Biochemist: An arginine sits on a strand of our target, at a site otherwise rich in valines, leucines and glutamates. The target is a CGNR zinc finger domain-containing protein from Micrococcales, and the design is a helical minibinder of 76 residues.

The target sequence is MPFNHDTLVGVHLARDLANLPQDGGWTDRAVEQVLREAFVRGAVVDAATAANLIQLASRLRSVFTATETAARVTSVNELLAESVRTVSIAEHDGLPLHLHFASPDGDLVGRVTAMTAGGLAVFVVEAGGERLGTCARQGCGNVYVDISKNCRRAYCSARCGNLDAVHRYRSRRRH

The starting binder is SAREEAEAAFSELERMLDDHERHGKPVSLRAVQKAIGLTVATIVRAIKRGDREIAERALDYLQRFLELRDRLRRAS

Computed backbone of the complex, before any changes:
């Protein structure tokens, strides 16, 4: 796999936040759970923080839904430049060199913005602006990250792929 | 080559900083955002190649542009 773990954590957090408002899934507890799964420290979400995180989720979603690489890059650069306070090159036991983007003294929103923007920035460069998109299943609306070998993902999940196949089968049978 | 592309990026970044710092050319926040993006891309590619020297030089540029961003934000 060409993508390192820290990059994928940030990208997957961006995906999960972008998807969470879909179908009314955004609650403070759900956001806190998504943040904890991404190892975000101090993930306590009050009303003001929730409002700012909803705005961030919308901006993150636009990175995935952009149809042109230039627009995608512009959105990522804006988020990156807005949030990042420090950048370092890190080498941990057994891990190759990688970038660490941080807002270490920032509030929760600033730290999440830096983490997601940083991950997206690395991913977009490594993937040539590809491998981010919106689920092909009609009515889903979720965004996805494609880490498959041949860049063939069209659905946010195997479940959505299966549901779409069943829907197409039933549609053909109506005749 | 990859190193030549990195050196070209460094030349562009240095010219932007020189124009602003030595010759007083105004610089927009949008231009700094683009420079940050270019600098990050240079670091990512250098790390993928294992080119620590290029990565560390690009990191120095990134810190300079982050400082410039902060100055522009205070002035706006």
């Amino acid at each position: 796999m060409p993508f390192n773990h820290d990059t994928l954590v940030g990208v997957h957090l961006a995906r999960d936040l972008a998807n969470l408002p879909q179908d009314g899934g955004w609650t403070d507890r759900a956001v806190e759970q998504v943040l904890r799964e991404a190892f975000v420290r101090g993930a306590v979400v009050d009303a003001a923080t929730a409002a700012n995180l909803i705005q961030l989720a919308s901006r993150l979603r636009s990175v995935f839904t952009a149809t042109e690489t230039a627009a995608r890059v512009t959105s990522v650069n804006e988020l990156l430049a807005e949030s990042v306070r420090t950048v370092s090159i890190a080498e941990h036991d057994g891990l190759p060199l990688h970038l660490h983007f941080a807002s270490p003294d920032g509030d929760l929103v600033g730290r999440v913005t830096a983490m997601t923007a940083g991950g997206l920035a690395v991913f977009v460069v490594e993937a040539g602006g590809e491998r981010l998109g919106t689920c092909a299943r009609q009515g889903c609306g979720n965004v996805y990250v494609d880490i498959s070998k041949n860049c063939r993902r069209a659905y946010c999940s195997a479940r959505c792929g299966n549901l779409d196949a069943v829907h197409r089968y039933r549609s053909r049978r109506r005749h | 080559s990859a190193r030549e592309e990195a050196e070209a990026a460094f030349s562009e970044l240095e010219r932007m900083l020189d124009d602003h710092e030595r010759h007083g050319k105004p610089v927009s926040l949008r231009a700094v955002q683009k420079a940050i993006g270019l600098t990050v891309a240079t670091i990512v590619r250098a790390i993928k190649r294992g080119d620590r020297e290029i990565a560390e030089r690009a990191l120095d540029y990134l810190q300079r542009f982050l400082e410039l961003r902060d100055r522009l934000r205070r002035a706006s």

How do they meet?

Structural biologist: Every structure and every effect on binding I describe is predicted by computation, not measured. The binder's second helix lays I36, V40, I43, V44 and I47 across a largely nonpolar surface that includes target A81, F101, L99 and V122. On its third helix, L59 and L62 rest against target V87, and R52 forms a salt bridge with target E91. Each round edits the best design so far, the incumbent.

Biochemist: Round 1 makes V44K and L62E in the binder. What happens?

Structural biologist: The pair is strongly disfavored by the calculation. V44 lies against target V122 and V125, and L62 against target V87, but the variant has no reliable placement. Putting charges on these nonpolar patches is probably costly, though I can't divide the blame.

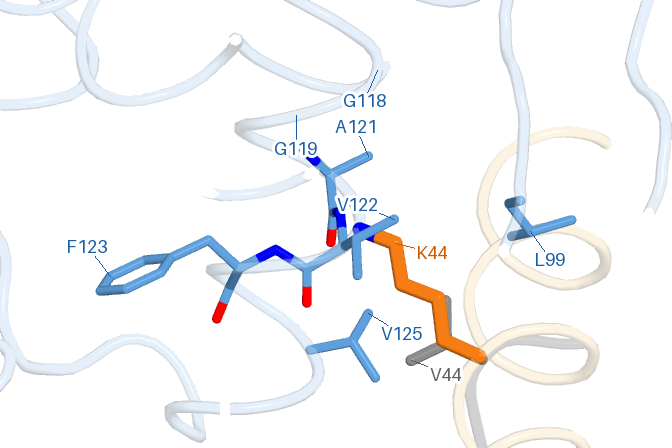
V44K is overlaid on the earlier pose near target V122 and V125, with the old side chain gray, the new one orange and target residues blue. These views use one predicted model apiece and draw its polar contacts as dashes; only those that persist from model to model count as bonds in the text.

Biochemist: What about A55S in round 2?

Structural biologist: The modelled interaction gets weaker. A55, on the third helix, only grazes target I89, and with serine the binder's position becomes uncertain. A hydroxyl may suit that nonpolar neighbor poorly, but so light a contact explains little.

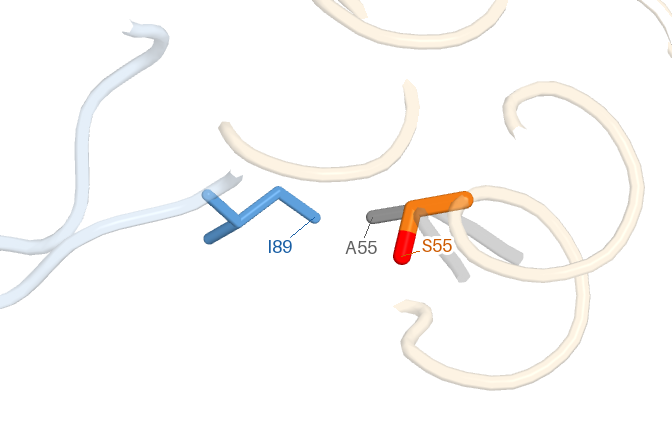
A55S is shown beside target I89.

Biochemist: Round 3 tries V44I. How does it fare?

Structural biologist: The modelled interface deteriorates. Isoleucine keeps valine's nonpolar character and adds just one carbon, yet no dependable arrangement emerges. I infer that room beside target V122 and V125 is limited.

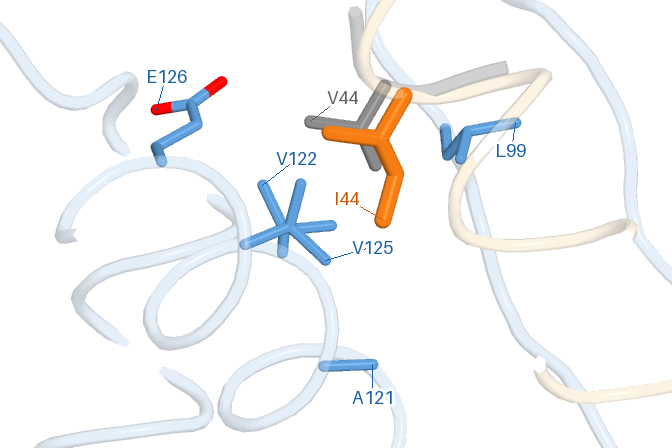
V44I appears with target L99, A121, V122, V125 and E126.

Biochemist: And R52D with A55E in round 4?

Structural biologist: The modelled interaction gets much weaker. In the incumbent, R52 pairs with target E91 and leans on target L97, while A55 is near target I89. The variant can't be placed with confidence. Aspartate could repel E91, and glutamate would bring charge to a nonpolar spot, so either edit or both may be responsible.

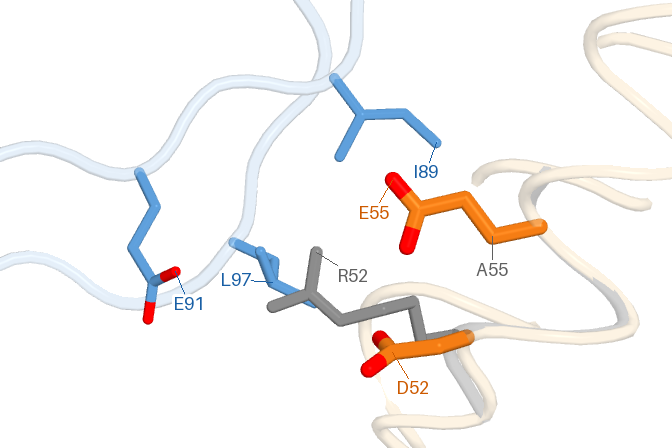
A55E and R52D are overlaid on the earlier pose near target I89, E91 and L97.

Biochemist: Round 5 combines E56F and L62Y. What is the result?

Structural biologist: The calculation disfavors them, so the starting design remains the incumbent. There, E56 just brushes target I89 and L62 meets target V87. The aromatic rings may be too bulky against this strand, but I have no trustworthy geometry for the variant, and neither edit is tested alone.

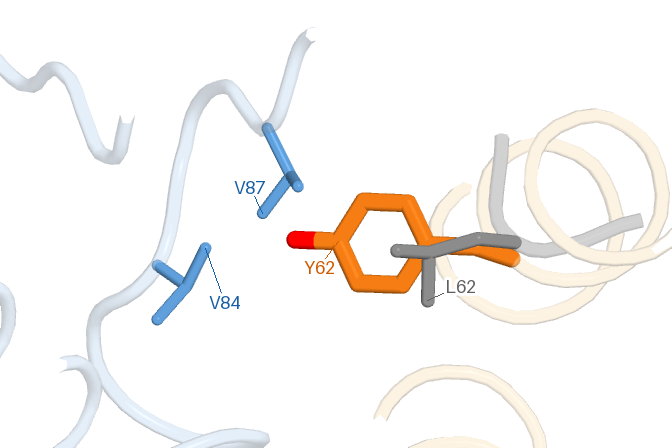
L62Y is drawn with target V84 and V87.

Biochemist: What does R69Y do in round 6?

Structural biologist: The modelled interface improves greatly, and this becomes the incumbent. R69, on the third helix, hydrogen-bonds to the backbone of target A81 and V84, but holds its positive charge near target R85. Tyrosine instead rests against A81. Relief of that repulsion plausibly outweighs the lost hydrogen bonds.

Other contacts shift too. Binder L66 gains target V84, while binder Q33 leaves target A81, V40 leaves target L80, and R73 loses its hydrogen bond to the backbone of target E82.

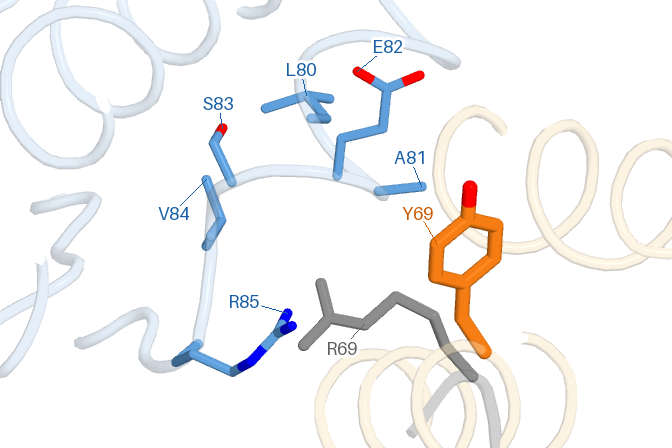
R69Y is shown along the target stretch from L80 to R85.

Biochemist: Round 7 brings Q33R and I47L. How do they compare?

Structural biologist: They are favored by the calculation, and both carry forward. On the second helix, Q33 touches only target E78, whereas arginine lies along N77, E78 and A81. Farther along, leucine keeps isoleucine's contacts with target L97, H98 and L99 and recovers one with I89 that the starting design has. Broader packing at either position could account for the gain.

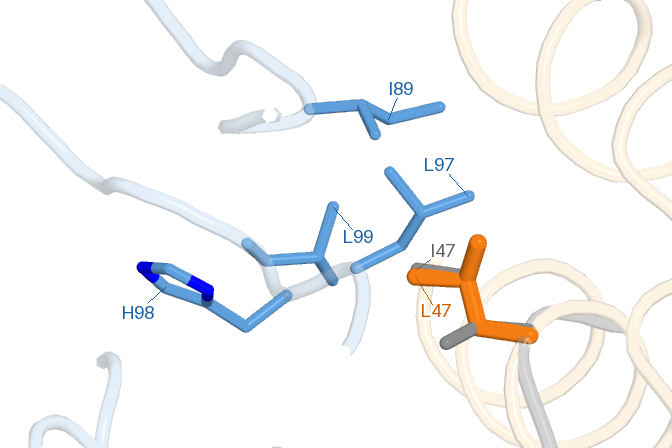
I47L appears among target I89, L97, H98 and L99.

Biochemist: What comes of R22K in round 8?

Structural biologist: The modelled interaction is essentially unchanged, and R22 stays. This position is on the first helix, where neither side chain keeps in contact with the target, so a swap that preserves charge presumably matters little.

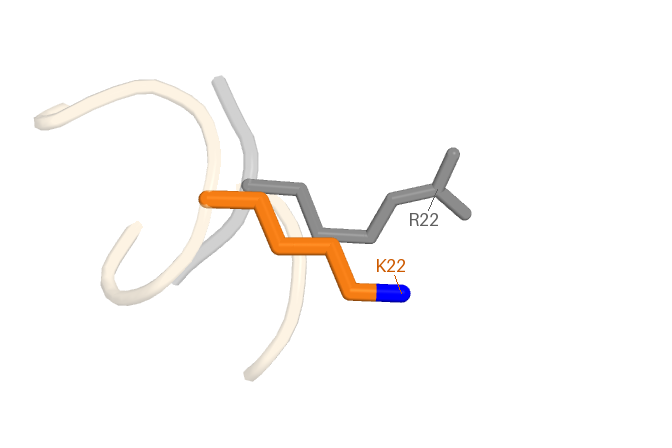
R22K is shown with no target residue near enough to draw.

Biochemist: And Q63R in round 9?

Structural biologist: The calculation has no real preference, so the incumbent stands. Q63, on the third helix, hydrogen-bonds to the backbone of target R85 and V87. Arginine keeps only the V87 bond and also presses against that residue. Elsewhere, binder V40, L59 and L66 gain packing, I36 and L47 lose some, and the salt bridge from binder D70 to target R85 disappears. The changes may simply cancel.

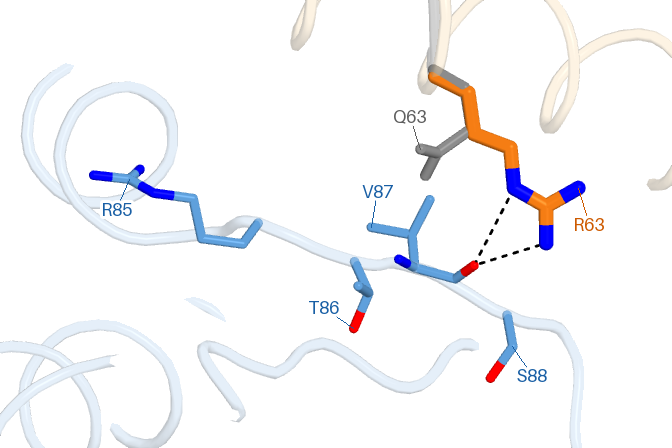
Q63R is drawn beside target R85, T86, V87 and S88.

Biochemist: Round 10 is L59R. What does that give?

Structural biologist: The modelled interface holds about level, and L59 is retained. Leucine covers target V87 and I89. Arginine covers both, adds target S88 and hydrogen-bonds to the V87 backbone, while binder L47 loses target L99. Its long aliphatic stem seems able to stand in for leucine, without net benefit.

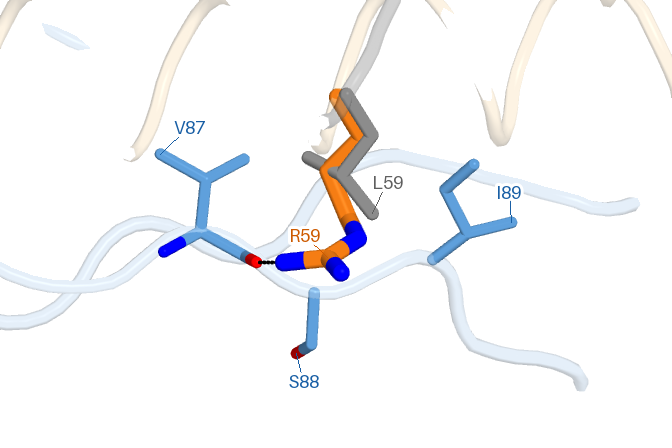
L59R is shown with target V87, S88 and I89.

Biochemist: How about A55I in round 11?

Structural biologist: This edit is disfavored by the calculation. Isoleucine turns alanine's glancing touch on target I89 into real packing, and binder L66 gains target R85, so the contacts don't explain the result. Since serine also loses here, the position may need something both small and nonpolar.

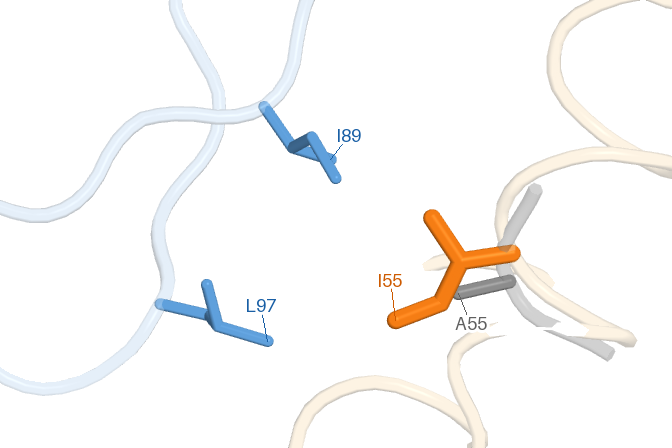
A55I appears next to target I89 and L97.

Biochemist: Round 12 makes V44F. Where does that land?

Structural biologist: The modelled interface deteriorates sharply. Phenylalanine meets target V122, V125 and E126, just as valine does in the incumbent, so its bulk finds no new partner. Together with the isoleucine result, and consistent with the lysine variant, that suggests a space sized for valine.

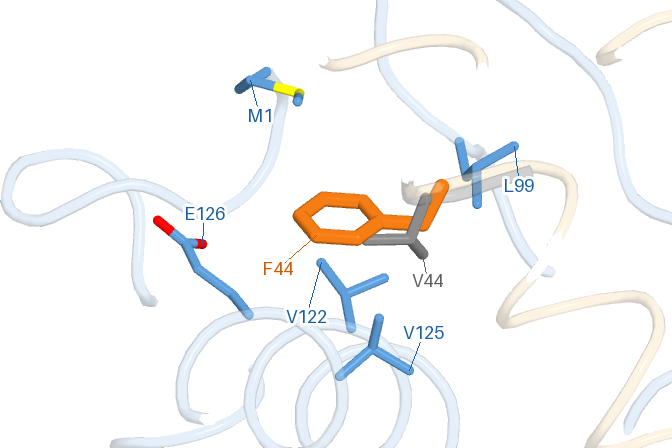
V44F is drawn with target M1, L99, V122, V125 and E126.

Biochemist: What is the effect of M16L in round 13?

Structural biologist: The modelled interaction stays about as strong, and the edit isn't kept. Neither methionine nor leucine at this first-helix position engages the target consistently.

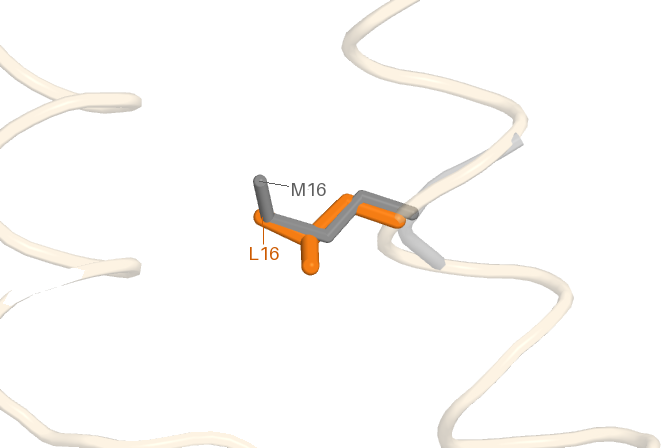
M16L is shown without target residues, as none lies close enough.

Biochemist: And I36Y in round 14?

Structural biologist: The modelled interaction becomes far weaker. I36, on the second helix, sits against target L80 and A81, and tyrosine keeps only L80. Binder Q63 also loses its hydrogen bond to the backbone of target R85, and binder L66 loses target V84. The larger ring may wedge the neighboring helix away from the target.

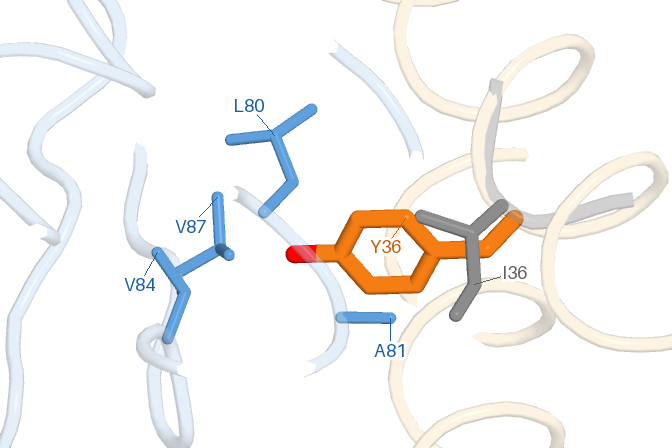
I36Y appears near target L80, A81, V84 and V87.

Biochemist: Round 15 tries L66F. What follows?

Structural biologist: The modelled interaction gets stronger, giving a new incumbent. From the third helix, leucine reaches only target V84, while phenylalanine spreads over V84, R85 and V87. Binder V40 also regains target F101. In exchange, binder A41 loses target V125, V44 loses target E126, and Q63 loses its bond to the target R85 backbone. The broad ring probably covers this loop and strand well enough to repay those losses.

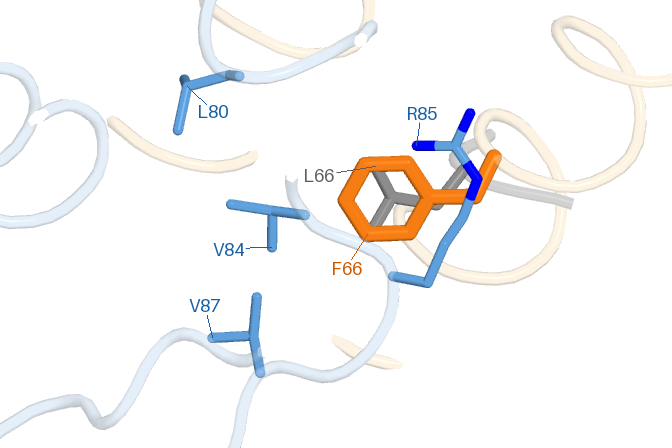
L66F is shown against target L80, V84, R85 and V87.

Biochemist: Round 16 pairs F66R with R73N. How does that go?

Structural biologist: The calculation disfavors it heavily, and the incumbent stays. R66 trades the ring's packing for hydrogen bonds to the backbone of target A81 and V84, and brings positive charge near target R85. N73 removes a similar charge from beside R85 but makes no lasting contact. Binder R33 also loses target N77, and I36 loses target L80. R66 recreates the arrangement of the original R69, which makes it my suspect, although the edits aren't separated.

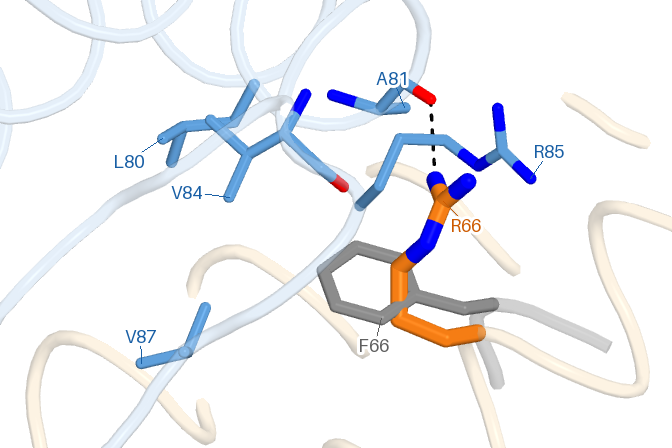
F66R is drawn with target L80, A81, V84, R85 and V87.

Biochemist: Which design is best overall?

Structural biologist: The one from round 15, carrying Q33R, I47L, L66F and R69Y. The calculation favors it greatly over the start, and its interface is predicted with confidence.

Its sequence is SAREEAEAAFSELERMLDDHERHGKPVSLRAVRKAIGLTVATIVRALKRGDREIAERALDYLQRFFELYDRLRRAS

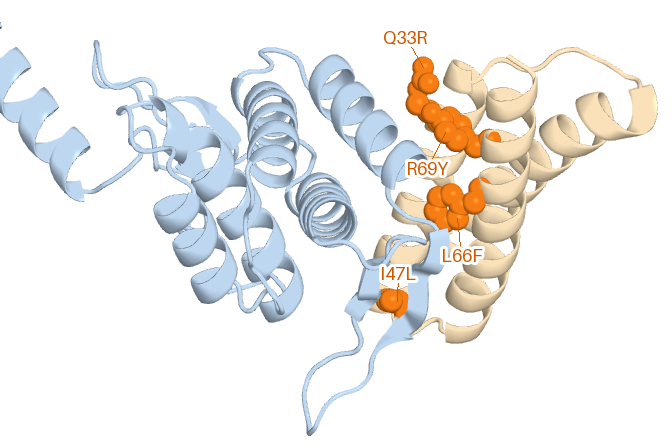
The whole final complex has the target in pale blue and the binder in pale orange, with side chains that differ from the start as orange spheres.

Biochemist: So what does this target want from a binder?

Structural biologist: The predictions favor closely fitted nonpolar side chains on two helices. On the second helix, that means isoleucine at 36 against target L80 and A81, valine at 44 against target V122 and V125, and an aliphatic residue such as leucine at 47 against target I89 and L97 to L99. Binder R33, V40 and I43 complete that face, though their individual worth is untested.

On the third helix, they favor uncharged aromatics near target R85, with phenylalanine at 66 and tyrosine at 69. Alanine is preferred at 55, position 59 accepts leucine or arginine, and L62 remains against target V87. Binder R52 and D70 supply salt bridges to target E91 and R85.

The predictions argue against extra bulk at binder positions 36, 44 and 55 and, less certainly, against charges on the nonpolar patches. They also discourage arginine at 69, and probably at 66, where backbone hydrogen bonds appear not to repay the cost of sitting beside target R85.